# Nanobody variants against ZC3H12B

The target is the RNase NYN domain of the probable human ribonuclease ZC3H12B.

Target sequence: LRPVVIDGSNVAMSHGNKEEFSCRGIQLAVDWFLDKGHKDITVFVPAWRKEQSRPDAPITDQDILRKLEKEKILVFTPSRRVQGRRVVCYDDRFIVKLAFDSDGIIVSNDNYRDLQVEKPEWKKFIEERLLMYSFVNDKFMPPDDPLGRHGPSLEN

Starting nanobody, numbered sequentially: QVQLQESGGGLVQPGSSLRLSCAASGFDFDDYRMHWVRQAPGKGPEWVSSISWRSKYINYATSVKGRFSISRDNPSKTLYLQMNSLRPEDSAVYYCAARSPYGPSRDDLDFDYRGQGTQVTVSS

Predicted complex (target, then binder):
């Protein structure tokens, strides 16, 4: 089975209907791949999502992030200060780079177009390895035919 | 091209009302959390209000809470700010701004898109 790299923000916001960062969505996606026998699963989430929920950045079930980090499934992308200003690395670079270097798949509904233009070797990889999905309530639904109409093969 | 075009500003007396509009084009308005930010002469920008895409989460700065009301109309891709009981300290250029709910921010007022603004002046 190929390594699975999950865009945590994309999955959480999709489950939260773009209103809130729903950490339950991340757990649902992880569980789906675990139930299919995947062992190499990495979720990226920006580190600032550890901050207390705010009305302008609502997050639910936030304890799931710590749980998945302890299980070595979730990795926080770093933030740092440069000249007194907070600089937060875009997690999309970590997602695509890890998937590319590991010959894995990317779980996201984002096409990463800016990265495709910036690094042409990633364009073909993203086109072939992006696994899009839907939520129907709490059911994570990637396509049933990954090489046909619906996305990449999960098998090597 | 992305455009955010504010309108509805003007010169009014204290206690008056104004309604600001922001017409959006060139991006998927429905995917974005929308904001109003204002900047008075000689001061830094001040966040005023925000609204999520389905208006589930609406927030105001303490200085305007109870007087201002943010809303949006997704079919017309328009953001609004109803400003009641205006005070001289509300005088500023008001900017419409958009931020993706997915991406991180580099600072508190780092927006993906920002308009040119509309002037509001409250004086007796």
């Amino acid at each position: 089975l190929r390594p699975v790299v999950i865009d945590g923000s994309n999955v959480a916001m999709s489950h939260g209907n773009k209103e809130e960062f729903s950490c339950r969505g991340i757990q649902l996606a992880v569980d789906w791949f675990l139930d299919k026998g995947h062992k190499d699963i990495t979720v990226f989430v920006p580190a600032w999502r550890k901050e207390q929920s705010r009305p302008d950045a609502p997050i639910t079930d936030q304890d799931i992030l710590r749980k998945l980090e302890k299980e070595k499934i979730l990795v926080f992308t770093p933030s740092r200060r440069v000249q007194g200003r907070r600089v937060v690395c875009y997690d999309d670079r970590f997602i695509v780079k890890l998937a590319f270097d590991s010959d894995g798949i990317i779980v996201s509904n984002d096409n990463y177009r800016d990265l495709q233009v910036e690094k042409p070797e990633w364009k073909k990889f993203i086109e072939e390895r992006l696994l899009m999905y839907s939520f129907v309530n709490d059911k994570f639904m990637p396509p049933d035919d990954p090489l046909g109409r619906h996305g990449p093969s999960l098998e090597n | 091209q992305v455009q955010l075009q504010e309108s509805g500003g003007g010169l009014v007396q204290p206690g008056s009302s104004l309604r600001l509009s922001c017409a959006a084009s060139g991006f998927d308005f429905d995917d974005y959390r929308m904001h109003w930010v204002r900047q008075a002469p000689g001061k830094g920008p001040e966040w005023v209000s925000s609204i999520s895409w389905r208006s589930k989460y609406i927030n105001y700065a303490t200085s305007v809470k109870g007087r201002f009301s943010i809303s949006r109309d997704n079919p017309s891709k328009t953001l609004y700010l109803q400003m009641n009981s205006l005070r001289p300290e509300d005088s500023a250029v008001y900017y419409c701004a958009a931020r993706s709910p997915y991406g991180p921010s580099r600072d508190d007022l780092d927006f993906d898109y920002r308009g040119q603004g509309t002037q509001v002046t409250v004086s007796s």

All structures here are models, and every binding outcome is computed rather than measured.

## The CDR2 edge and CDR3

Is the R54S/N59V variant an improvement over its parent, the starting nanobody?

Result: Yes, a slight predicted improvement. Binder Ser54 keeps the backbone hydrogen bond to target Glu19 and adds another bond to it. Binder Val59 trades a hydrogen bond to target Pro55 for packing that extends from Pro55 to Asp56. Either mutation could be responsible, and both carry forward.

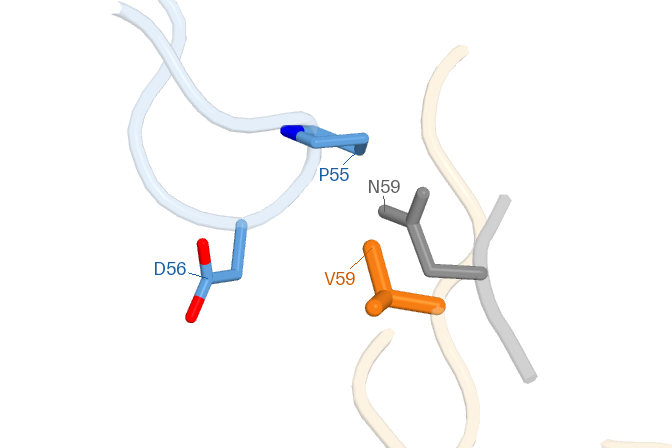
N59V beside target Pro55 and Asp56, with the old side chain gray, the new one orange and target residues blue. These views use one predicted model apiece and draw its polar contacts as dashes; a bond that most other predictions lack is treated as absent in the text.

Quick check on S105V/R106Y: gain, loss, or wash?

Result: A predicted loss, so the parent stays. Binder Val105 remains against target Trp48 but loses serine's contacts with target Pro46 and Asp91. Binder Tyr106 engages target Arg86, Val87 and Val88, a stretch the arginine only brushes, yet these added contacts bring no net benefit.

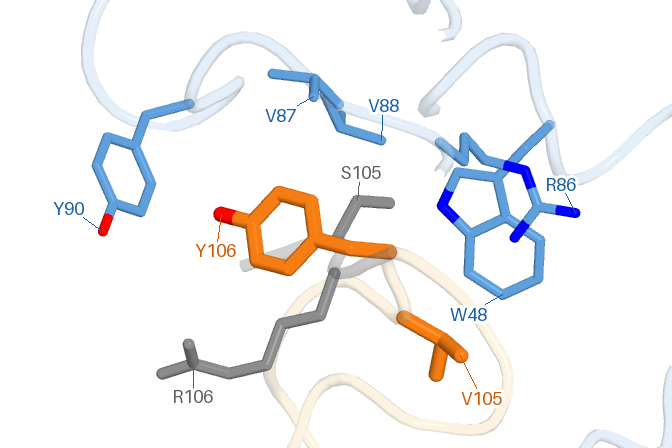
S105V and R106Y near target Trp48, Arg86, Val87 and Val88, with the old binder overlaid on the new pose.

Briefly, what does S105K/D108Q do to binding?

Result: It is predicted to impair it, and both mutations are dropped. The pose shifts, and binder Lys105 pairs with target Glu51 but lies near the target's positive Arg54 and Arg86. Binder Gln108 loses aspartate's salt bridge and hydrogen bonds to target Arg86. Poorer charge matching at either position may be the cause.

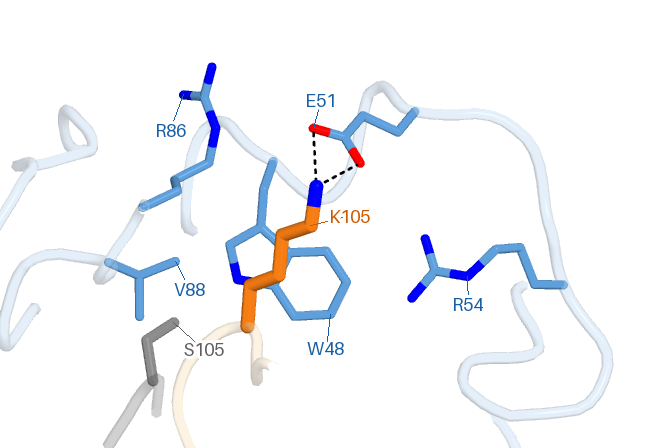
S105K among target Trp48, Glu51, Arg54 and Arg86, with the old binder overlaid on the new pose.

## Around target Met13, Lys18 and Glu19

Could S54R/P101I weaken the interaction?

Result: Unlikely; it is predicted to strengthen it, and this variant becomes the parent. Where proline touches only target Lys18, binder Ile101 also covers target Met13 and forms a backbone hydrogen bond to target Arg49. A branched hydrophobic side chain plausibly suits methionine and lysine's carbon chain. However, the pose shifts and the restored binder Arg54 rests against target Glu19, so credit remains uncertain.

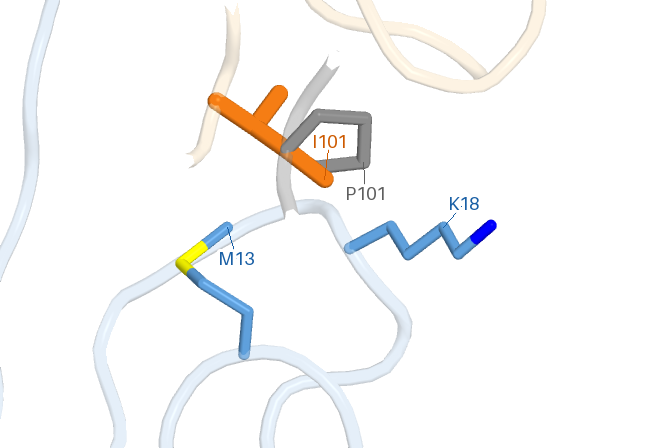
P101I beside target Met13 and Lys18.

What is the expected outcome of R33N/W53Y relative to the parent?

Result: Likely comparable, so neither mutation is kept. Binder Asn33 removes a positive charge near target Arg49 but gives up a hydrogen bond to the backbone of target Asp56, effects that may cancel. Binder Tyr53 lies against target Lys18, as tryptophan does.

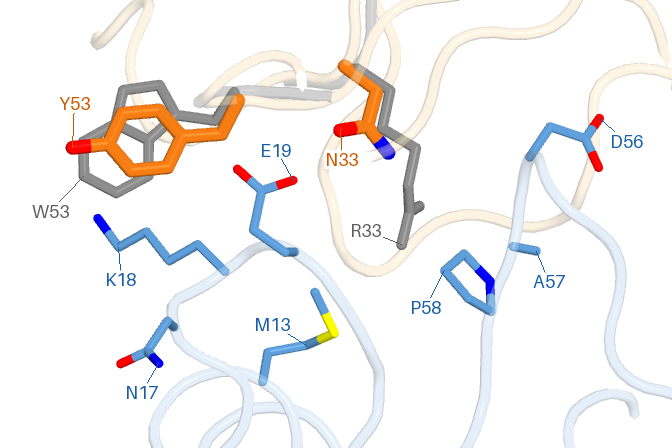
R33N and W53Y near target Lys18, Glu19 and Asp56.

Is R54N/Y102V an upgrade over the parent?

Result: No, it is a large predicted downgrade and is discarded. In the parent, binder Arg54 contacts target Glu19, while binder Tyr102 rests on target Ser9 and Met13. Valine may be too short to replace that ring, but the variant cannot be placed reliably on the target, so its contacts offer no explanation.

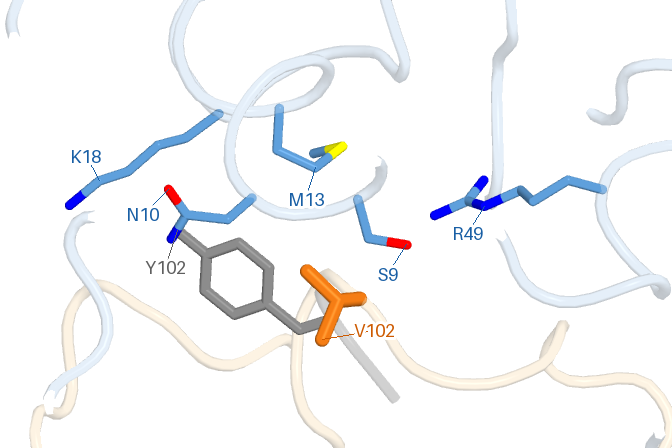
Y102V with target Ser9, Asn10 and Met13.

Does R33Y/R106Q improve on the parent?

Result: No, it is predicted to be on par, and the parent stands. Binder Tyr33 hydrogen-bonds to the backbone of target Glu19 and leans on target Asp56 and Pro58. Binder Gln106 exchanges a salt bridge with target Glu51 for a hydrogen bond to the backbone of target Arg86. Gains and losses appear to balance.

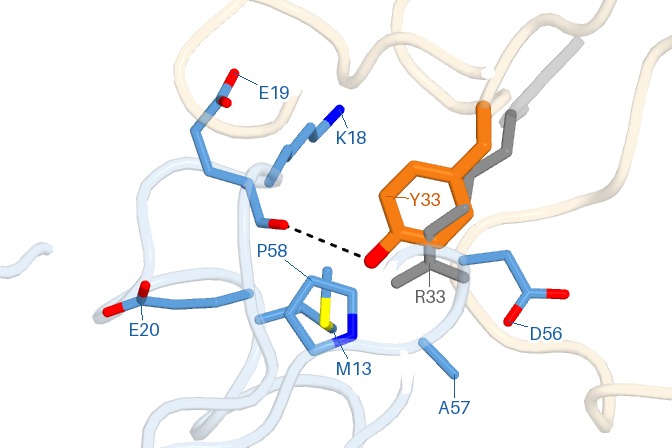
R33Y near target Glu19, Asp56 and Pro58.

## The CDR3 tip and binder position 54

S105V alone: gain, loss, or wash?

Result: A slight predicted gain, which carries forward. In this parent, binder Ser105 only grazes target Trp48, whereas valine settles against target Arg54 and Ala57. A small nonpolar group probably adds packing where the hydroxyl contributes little. The earlier loss involving S105V comes with a different parent and a second mutation.

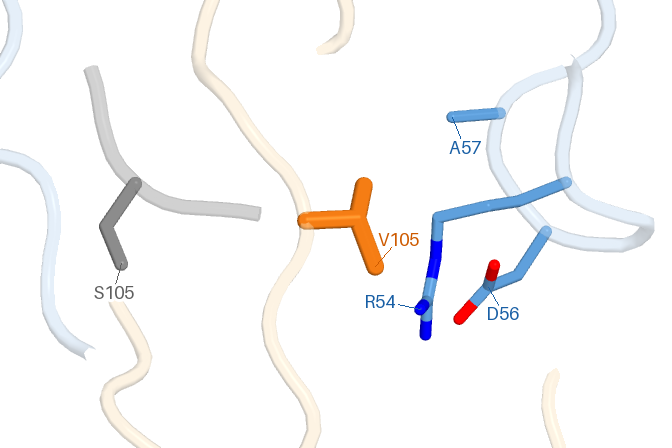
S105V near target Arg54, Asp56 and Ala57, with the old binder overlaid on the new pose.

In short, how does R54L/R106W affect binding?

Result: It improves predicted binding, giving a new parent. Binder Arg106 sits near the like charges of target Arg81 and Arg86. Tryptophan instead lies against target Trp48, Arg81 and Val87 and hydrogen-bonds to target Glu51. Replacing repulsion with a broad aromatic surface plausibly helps. Binder Leu54 preserves the contacts with target Glu19, and its share cannot be separated.

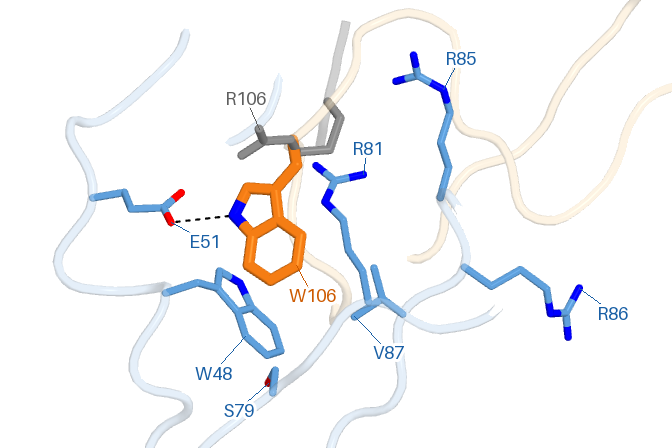
R106W among target Trp48, Glu51, Arg81 and Val87.

Could L54N/D107E weaken the interaction?

Result: Yes, it is predicted to weaken it greatly, so the parent stays. Binder Asn54 hydrogen-bonds to target Glu19 but loses leucine's backbone bond and packing there. Binder Asp30 also loses its salt bridge to target Lys18, although binder Glu107 gains one to target Arg54. Disturbance around the target's Lys18 and Glu19 may outweigh that gain, but neither mutation is isolated.

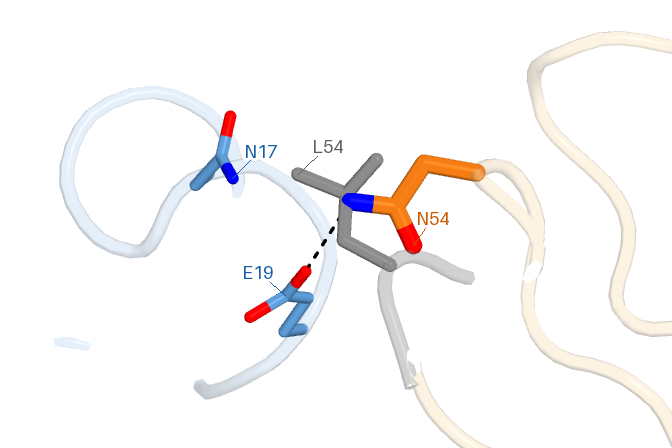
L54N beside target Asn17 and Glu19.

## CDR2 between the target's Glu19 and Pro55 loops

How is Y57F expected to compare with the parent?

Result: Likely comparable, and it is not kept. Binder Phe57 retains the ring contacts with target Glu19 and Pro58 but loses the hydrogen bond to target Glu20. The hydroxyl therefore seems dispensable.

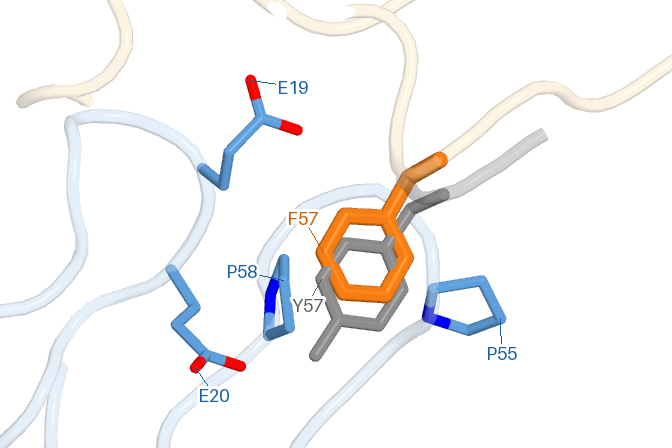
Y57F near target Glu19, Glu20 and Pro58.

Is S52H/D107Q an upgrade for binding?

Result: No, it is a steep predicted downgrade and is set aside. Binder Ser52 hydrogen-bonds to target Glu19; histidine bonds to that residue's backbone and reaches target Asp56 and Pro58. Binder Arg33 loses contacts with target Glu19 and Asp56, suggesting crowding. Binder position 107 makes little contact before or after, though its mutation may still contribute.

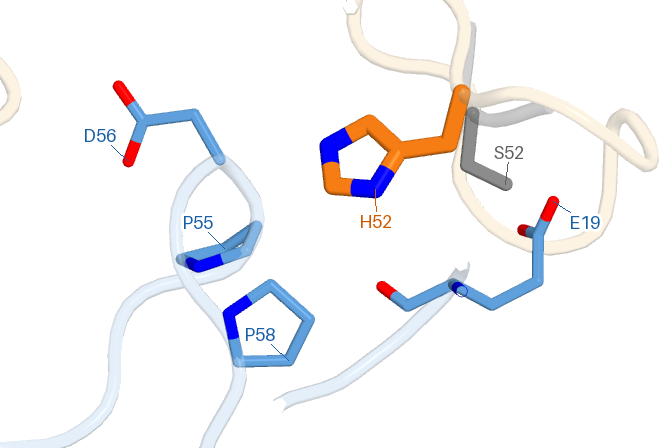
S52H among target Glu19, Asp56 and Pro58.

Is V59N an improvement over the parent?

Result: No, predicted binding is about level, and valine stays. Binder Val59 rests on target Pro55, while asparagine only skims Pro55 and Asp56. This contact appears to matter little in this parent.

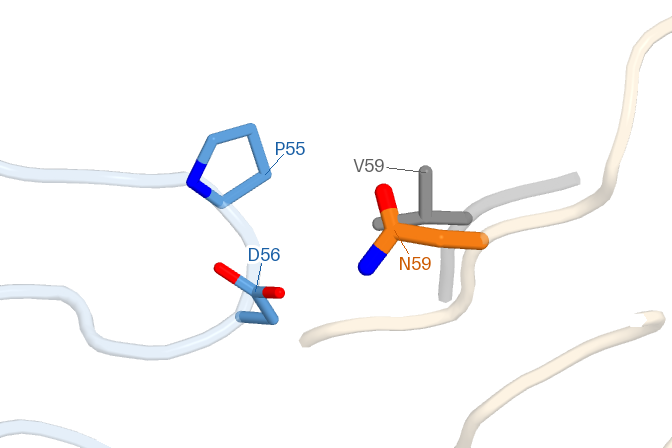
V59N beside target Pro55 and Asp56.

## CDR3 at target Met13 and Lys18

Quick check on I101P: gain, loss, or wash?

Result: A predicted loss, so isoleucine stays. Binder Pro101 keeps the contacts with target Met13 and Arg49 but no longer reaches target Lys18, which also loses its salt bridge to binder Asp30. This single mutation supports a role for isoleucine in the earlier S54R/P101I gain, perhaps through longer reach or a less constrained backbone.

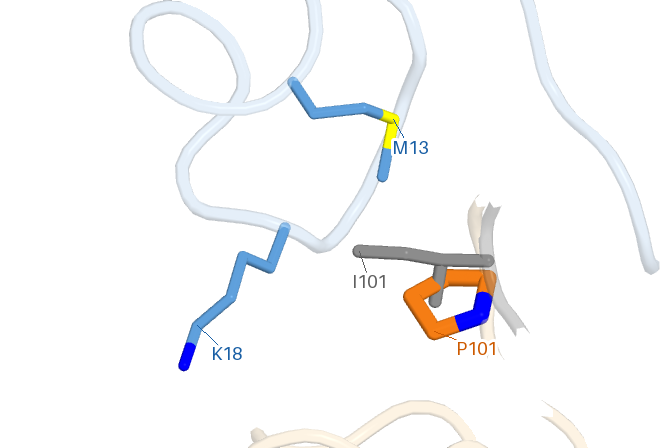
I101P beside target Met13 and Lys18.

## The whole interface

The best variant carries R54L, N59V, P101I, S105V and R106W. It is predicted to bind far better than the start, with a confidently modeled interface.

Final sequence: QVQLQESGGGLVQPGSSLRLSCAASGFDFDDYRMHWVRQAPGKGPEWVSSISWLSKYIVYATSVKGRFSISRDNPSKTLYLQMNSLRPEDSAVYYCAARSIYGPVWDDLDFDYRGQGTQVTVSS

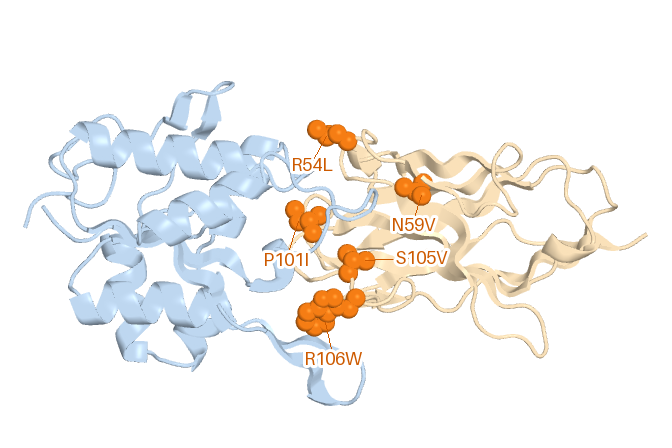
The final complex, with the target pale blue, the binder pale orange and side chains that differ from the start as orange spheres.

The predictions favor a binder that surrounds the target's Lys18 to Glu20 loop. Acidic binder Asp30 and Asp31 pair with target Lys18, and binder Lys56 pairs with target Glu20. The small binder Ser52 and the CDR2 backbone hydrogen-bond to target Glu19, with Leu54 and aromatic rings at binder positions 53 and 57 lining the loop.

In CDR3, they favor hydrophobic side chains: binder Ile101 across target Met13 and Lys18, Tyr102 against target Ser9 and Met13, and Trp106 against target Trp48, Arg81 and Val87. Binder Val105 adds a little, while binder positions 33 and 59 appear tolerant.

The predictions argue against proline at binder position 101. With less certainty, because each comes paired with another mutation, they also disfavor His52, Asn54, Val102, Lys105, Tyr106 and replacing Asp107 or Asp108 in the binder.